Biochemist: The target is bacterial large ribosomal subunit protein uL29: MTIEEVRKLSDKDLAQKVYELKGDLLSLRFQAKAGQLDNGAKITACRKDIARCLTVENERKAAAKEAAAK

The starting antibody Fv, numbered sequentially along each chain, is: VH: QVQLVQSGAEVKKPGSSVKVSCKASGGSFSFSTISWVRQAPGQGLEYLGWIRVFYGRTKYNEKFKGRVTITADKSTSTAYMELSSLRSEDTAVYYCARGDDGLSLEQPFQYWGQGTMVTVSS VL: DVVMTQSPLSLPVTLGQPASISCRSSQSLDPDEPLTDLYWFQQRPGQSPRRLIYKFSNRDSGVPDRFSGSGSGTDFTLKISRVEAEDVGVYYCMQSKLGSYTFGQGTKLEIK

The predicted pose of the binder on its target:
């Protein structure tokens, strides 16, 4: 998932994506604890996707704060 | 164009298990969610569960928790639904359905398989 | 658990006349809440279901504009402005909430 794809999400869809990815991350960590995960590559990919979503959320918060100050 | 082709009809005895396959072509299988739904003869649709293929996360309808197992094989672009401890009330057409793992552009149940009839009789 | 209740369960309609199918949820469905959505499906005789409406009111590609979805809160409606012979089948609403799905019991539309 690219940052450009994330920037196309509405605020609702972005929040939904973050919720889904956090659920995926929790499930992957559970699988790793149970010895059912081959390596950490999926965990790393999931964390990076979450980080991209949070970056866009922070950009939107900053833009909203600037607009409100005008 | 996305297509979902399911395995053929099955006749099972009570207490046994069934495993229905759903082979996807077109689109990105790895980034999709595969959902399973059943329909008993003359009745409505009933959700069973889904799998997010890339991450392997599953969610099941609590009615079927413990009897349904959903898996995916990325190398063959095939999802599977296994229902154990079969009873006569499990007689139904079983459908797979796919959304893409696209962001907000993808929604669930966009593409449907042809259905697989599973008959459970003593 | 969200319960979806459809009415009527059987809907005979004269060709060219409008049809309206009601769907009621046991909990409010807020379109602005993440992981909360409403869908409508059509199942023609002998066929797999087909999605008509997603995200409460958006028509899928290839769905005629005589189909429209509306409603809010707990009450939702699928309308067909002028019923055609090809519209015969069973119609289902479905809610999604937190990754769980629940279908209504279906409405059988027949030409009278």

Structural biologist: All structures and outcomes here are computed predictions, untested by experiment.

Biochemist: Is the VH Y55S mutant predicted to bind worse than the starting design?

Structural biologist: Yes, worse. VH Tyr55, in CDR-H2, rests against target Leu21, Asp24 and Cys46 and hydrogen-bonds to Asp49. With serine, no reliable pose emerges, perhaps because this design depends on the ring's reach. The start remains the running best.

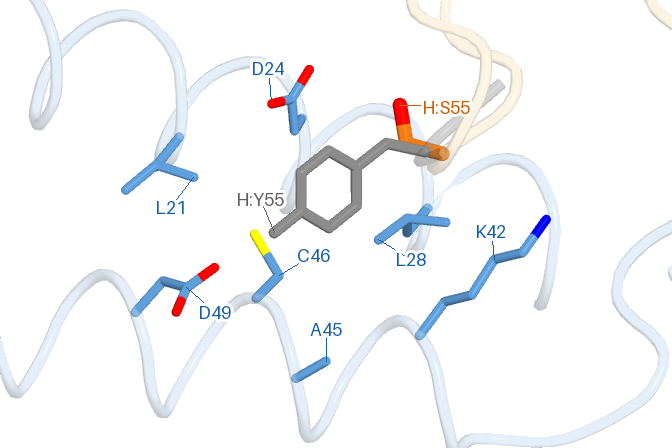
VH Y55S is overlaid on the earlier pose near target Leu21, Asp24, Cys46 and Asp49, with the old side chain gray, the new one orange and target residues blue. Dashes in these pictures mark polar contacts in a single prediction; the discussion ignores those that don't recur across predictions.

Biochemist: How does VL L35G affect predicted affinity?

Structural biologist: It increases, making this the running best. VL Leu35, in CDR-L1, lies against target Gln16, Tyr19 and Glu20, whereas glycine makes a backbone hydrogen bond to Gln16. Removing the side chain may let the loop settle closer to the helix. Elsewhere, VH Phe54 gains packing against target Lys42, and VH Tyr55 loses its bond to target Asp49.

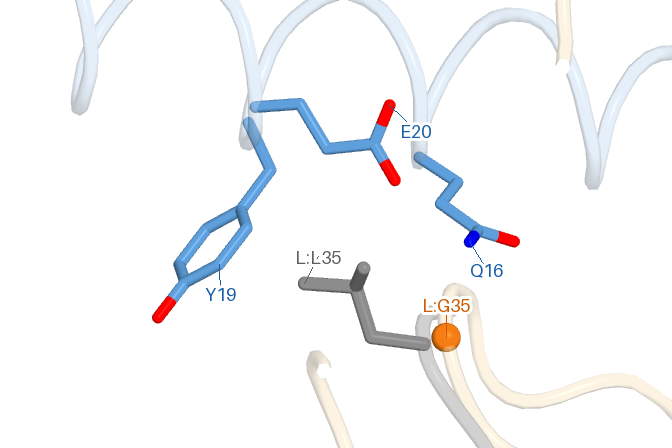
VL L35G is shown with target Gln16, Tyr19 and Glu20.

Biochemist: Does VH G56R show enhanced predicted affinity over the running best?

Structural biologist: No, it's comparable, so glycine stays. VH Gly56 only grazes target Gln31, and arginine finds no lasting partner. The pose shifts, and VH Tyr55 loses contact with target Cys46.

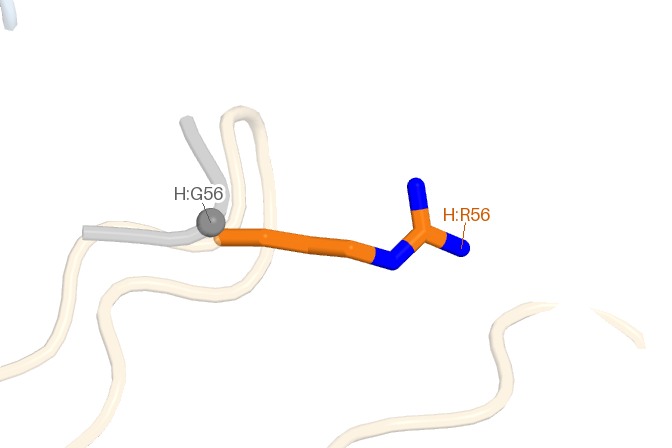
VH G56R is shown with the old binder overlaid on the new pose and no target residue close enough to draw.

Biochemist: Is VH G56Y predicted to bind worse than the running best?

Structural biologist: Yes, far worse. Glycine's glancing contact with target Gln31 gives way to a complex that cannot be placed with confidence. The loop may accommodate a rigid ring poorly, though size alone cannot explain it, since arginine is tolerated.

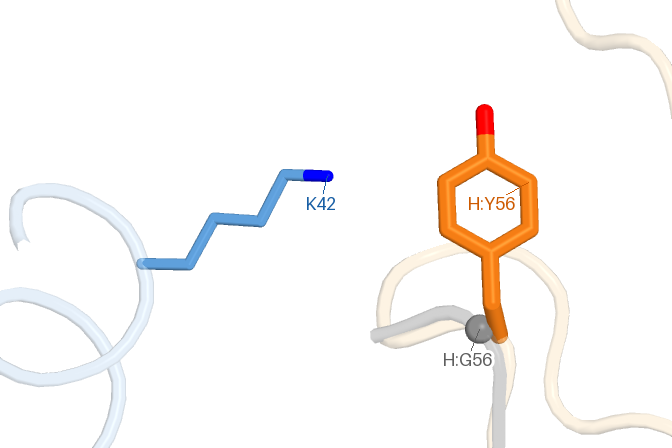
VH G56Y is shown with target Lys42.

Biochemist: What does VH F54Y + VH Y55T + VL E33S do to computed affinity?

Structural biologist: It falls sharply. In the running best, VH Phe54 meets target Lys42 through packing and a backbone hydrogen bond, VH Tyr55 covers target Asp24, Leu28 and Cys46, and VL Glu33 brushes target Lys12. The mutant has no dependable pose. Disturbing the neighboring aromatics is a plausible cause, but no single change can be blamed.

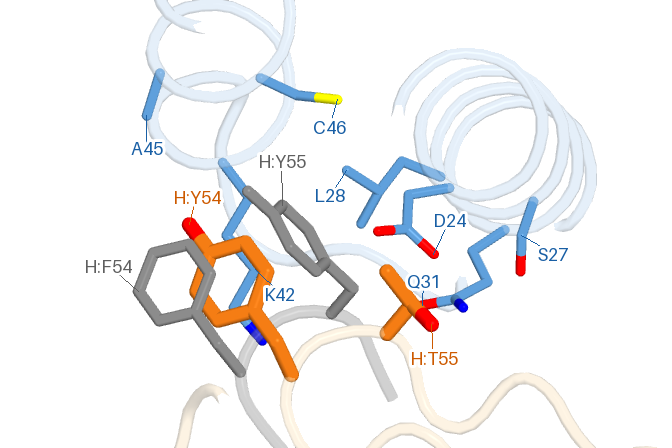
VH F54Y + VH Y55T is shown with target Asp24, Leu28, Lys42 and Cys46.

Biochemist: Does VL G35A enhance predicted affinity?

Structural biologist: No, it diminishes it. Alanine keeps the backbone bond to target Gln16 and adds contact with Tyr19, but VH Phe54 loses its backbone bond to target Lys42. Glycine outranks both alanine and leucine, suggesting that compactness or backbone freedom matters more here than extra packing.

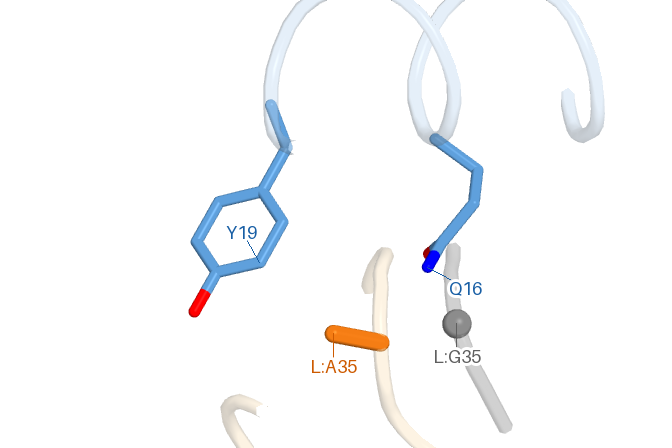
VL G35A is shown with target Gln16 and Tyr19.

Biochemist: Is VH R57H expected to bind worse than the running best?

Structural biologist: Yes, worse. VH Arg57, in CDR-H2, forms a salt bridge with target Asp24, bonds to the backbone of Glu20 and lies along Gly23, Asp24 and Ser27. Histidine keeps that packing, but loses the Glu20 bond and trades the salt bridge for a hydrogen bond. Being shorter and mostly neutral probably costs it, even though VH Tyr55 regains its bond to target Asp49.

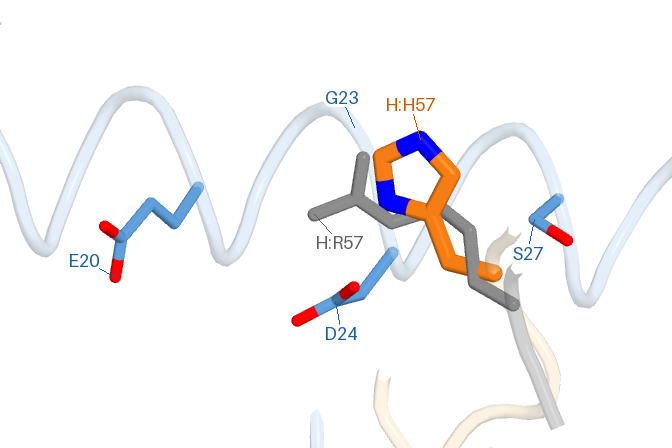
VH R57H is shown with target Glu20, Gly23, Asp24 and Ser27.

Biochemist: Evaluate the effect of VH Y55S + VH G56S + VH E106S on predicted affinity.

Structural biologist: It increases, and all three changes enter the running best. VH Ser55 lacks tyrosine's contact with target Cys46 but still sits against Asp24 and Leu28, adding a hydrogen bond to Asp24 and backbone bonds to Ser27 and Gln31. VH Ser56 skims target Ser27 and Gln31, and VH position 106, in CDR-H3, has no stable contact before or after. The new polar network may outweigh two losses: VH Arg57's packing against target Asp24 and VL Gly35's bond to target Gln16. This mutant alone cannot apportion the credit.

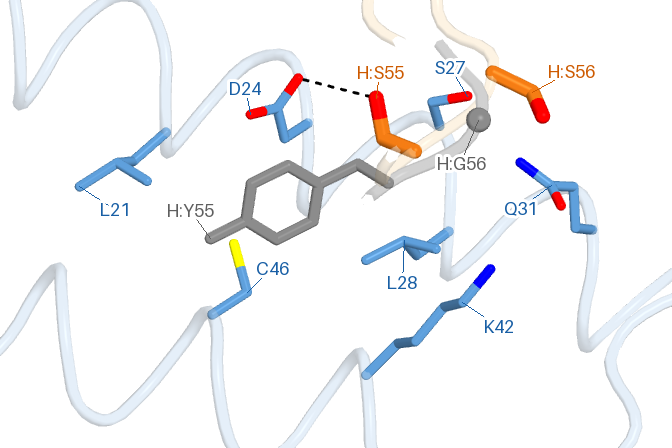
VH Y55S + VH G56S is shown with target Asp24, Ser27, Leu28, Gln31 and Cys46.

Biochemist: Does the reversal VH S55Y show enhanced predicted affinity?

Structural biologist: No, diminished. Tyrosine recovers target Cys46 and keeps the backbone bond to Gln31, but gives up the bonds to Asp24 and Ser27. Contacts gained by VH Arg57, VH Leu105 and VL Gly35 apparently don't compensate. So serine itself helps here, although it hurts in the starting design, which suggests that its value depends on the other changes present.

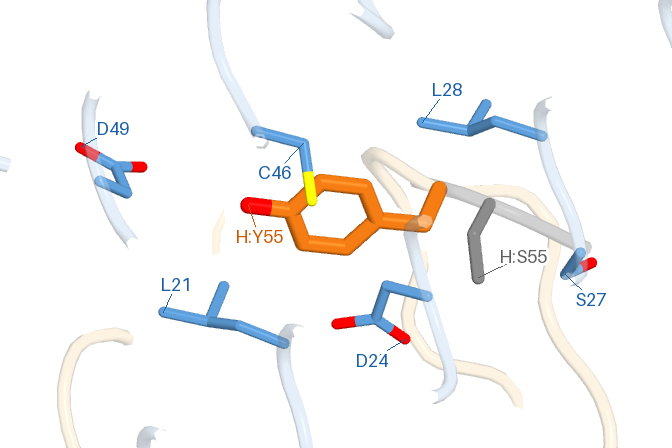
VH S55Y is shown with target Asp24, Ser27, Leu28 and Cys46.

Biochemist: Is VH S55D + VH G102M + VH S104G predicted to bind worse?

Structural biologist: Yes, much worse, with no trustworthy pose. Beforehand, VH Ser55 bonds to target Asp24, while in CDR-H3, VH Gly102 grazes target Lys17 and VH Ser104 grazes target Leu9 and Lys17. An aspartate beside target Asp24 could be repelled, but the other changes could also alter the shape of CDR-H3.

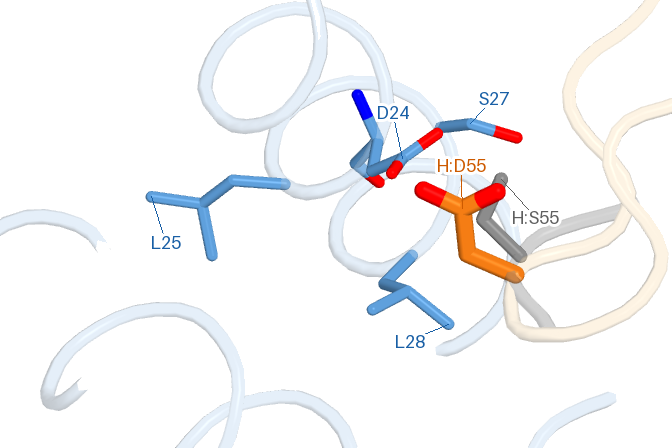
VH S55D is overlaid on the earlier pose near target Asp24, Leu25, Ser27 and Leu28.

Biochemist: How does modelled affinity respond to VH R57F + VH Q110E + VL G35N?

Structural biologist: It drops steeply, and the pose is uncertain. Phenylalanine cannot reproduce VH Arg57's salt bridge to target Asp24 or its bond to Glu20. Asparagine adds bulk where VL Gly35 lightly meets target Lys12 and Gln16, while VH Gln110 has no regular contact to lose. Their effects cannot be separated.

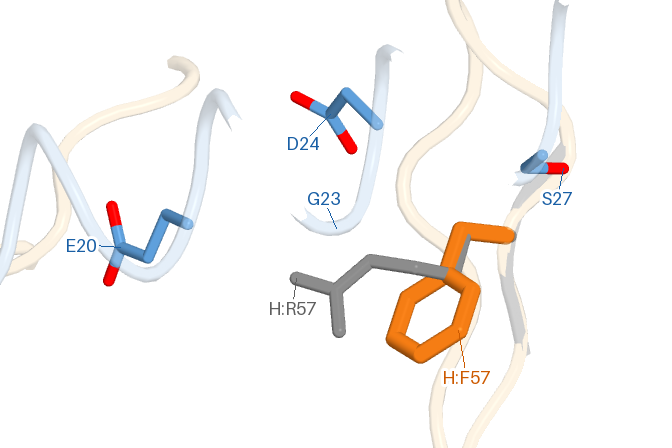
VH R57F is overlaid on the earlier pose near target Glu20, Gly23, Asp24 and Ser27.

Biochemist: Does VL P34M improve on the running best's predicted affinity?

Structural biologist: No, it's greatly diminished. VL Pro34 nestles against target Ala15 and Gln16, whereas methionine meets target Ala45 in a different pose. Proline's constrained backbone may hold CDR-L1 in a shape that fits the helix.

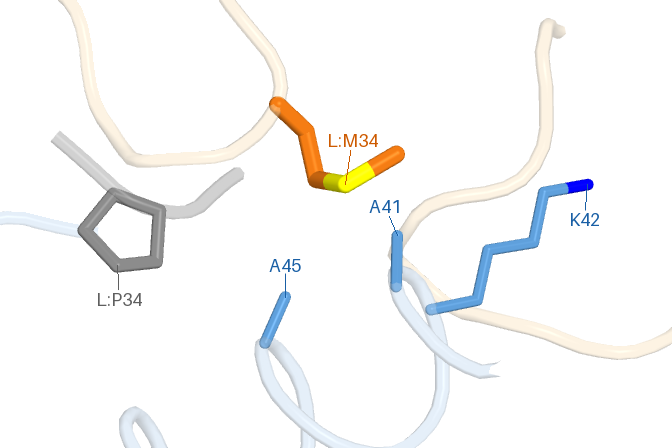
VL P34M is shown with the old binder overlaid on the new pose, near target Ala41, Lys42 and Ala45.

Biochemist: Is VH F31E predicted to bind worse than the running best?

Structural biologist: No, it's better, and becomes the running best. Neither residue at this CDR-H1 position makes a sustained target contact. VL Gly35 regains its backbone bond to target Gln16, but the contacts offer no direct explanation for the gain.

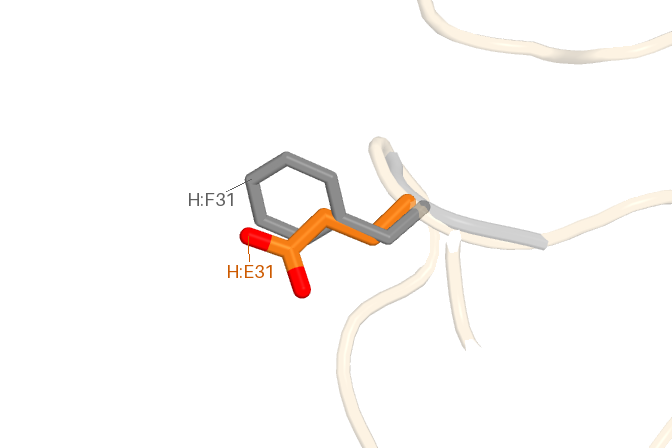
VH F31E is shown with no target residue close enough to draw.

Biochemist: What is the effect of VH L103D on predicted affinity?

Structural biologist: Nothing discernible, so leucine stays. VH Leu103, in CDR-H3, only brushes target Lys17 and Glu20, and aspartate lies against target Glu5 instead. VH Leu105 gains contact with target Asp13, while VH Arg52 comes near the similarly charged target Lys17. Gains and penalties may cancel.

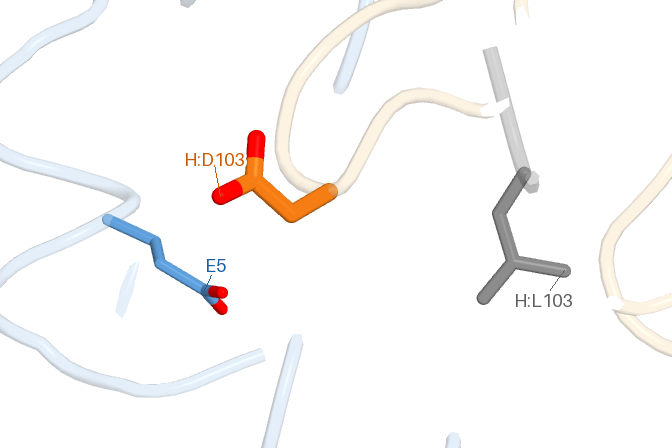
VH L103D is shown with the old binder overlaid on the new pose, near target Glu5.

Biochemist: Does VH L103F show enhanced computed affinity?

Structural biologist: No, it's comparable and isn't kept. Phenylalanine reaches target Met1 in place of leucine's faint contacts. With aliphatic, acidic and aromatic residues ranking alike, this side chain seems to contribute little.

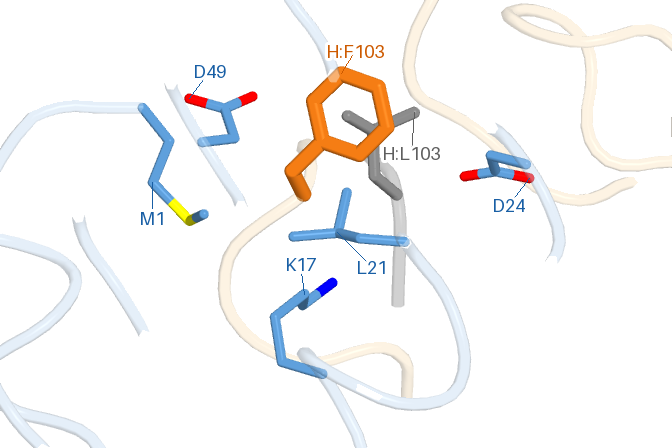
VH L103F is shown with target Met1, Lys17, Leu21, Asp24 and Asp49.

Biochemist: Is VH R57H predicted to weaken binding when made in the current running best?

Structural biologist: No, they're comparable, and arginine stays. Here VH Arg57 only rests against target Gly23, so there is no salt bridge to lose, which may explain the difference from before. Histidine keeps that contact and adds packing and a hydrogen bond with target Ser27. However, VH Ser55 loses its backbone bond to that serine, VL Pro34 loses contact with target Gln16, and VH Arg52 approaches target Lys17.

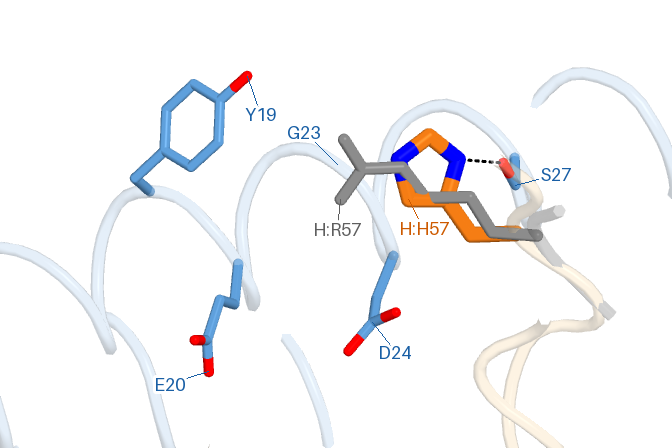
VH R57H is shown with target Tyr19, Glu20, Gly23, Asp24 and Ser27.

Biochemist: Evaluate the effect of VL T36Y on predicted affinity.

Structural biologist: It decreases, so threonine stays. Both residues make the same backbone hydrogen bond from CDR-L1 to target Lys12, and the contacts don't account for the decline.

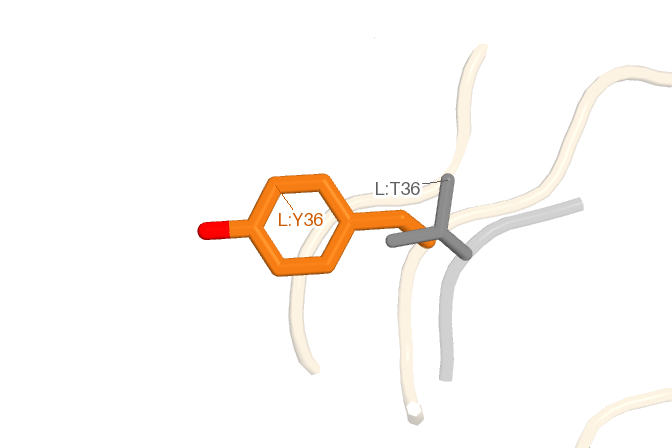
VL T36Y is shown with no target residue close enough to draw.

Biochemist: Which design ranks best overall?

Structural biologist: The one carrying VH F31E + VH Y55S + VH G56S + VH E106S + VL L35G. It ranks far above the start, with a confidently predicted interface: VH: QVQLVQSGAEVKKPGSSVKVSCKASGGSFSESTISWVRQAPGQGLEYLGWIRVFSSRTKYNEKFKGRVTITADKSTSTAYMELSSLRSEDTAVYYCARGDDGLSLSQPFQYWGQGTMVTVSS VL: DVVMTQSPLSLPVTLGQPASISCRSSQSLDPDEPGTDLYWFQQRPGQSPRRLIYKFSNRDSGVPDRFSGSGSGTDFTLKISRVEAEDVGVYYCMQSKLGSYTFGQGTKLEIK

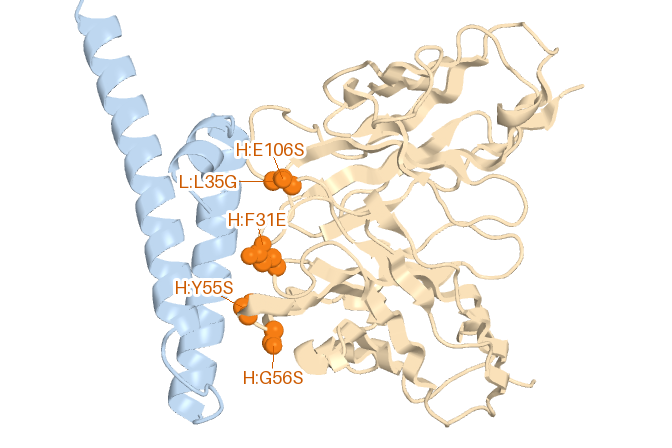
The whole final complex is shown with the target pale blue, the binder pale orange and side chains that differ from the start as orange spheres.

Biochemist: What does this target want from a binder?

Structural biologist: The predictions favor two loops fitted closely to its helical surface, with backbone hydrogen bonds and complementary charges. In CDR-H2, positive VH Arg52 pairs with target Asp24, and aromatic VH Phe54 lies against target Leu28 and Lys42. Small, polar VH Ser55 bonds to target Asp24, Ser27 and Gln31, though its advantage appears only in the background containing VH Ser56, VH Ser106 and VL Gly35. Arginine is the safer choice at VH 57, outranking histidine where it forms a salt bridge.

In CDR-L1, they favor VL Pro34 and Gly35 beside target Ala15 and Gln16. Nearby, VL Pro31 and Thr36 make backbone bonds to target Lys12, VL Asp37 pairs with that lysine, VL Lys55 pairs with target Asp13, and VL Leu98 covers target Tyr19. Those salt bridges and the leucine contact are modelled but never varied. Glutamate is favored over phenylalanine at VH 31 for unclear reasons, and VH 103 is tolerant.

The predictions argue against methionine at VL 34, alanine or leucine at VL 35, and tyrosine at VH 56 or VL 36. More tentatively, they discourage placing an acidic side chain beside target Asp24.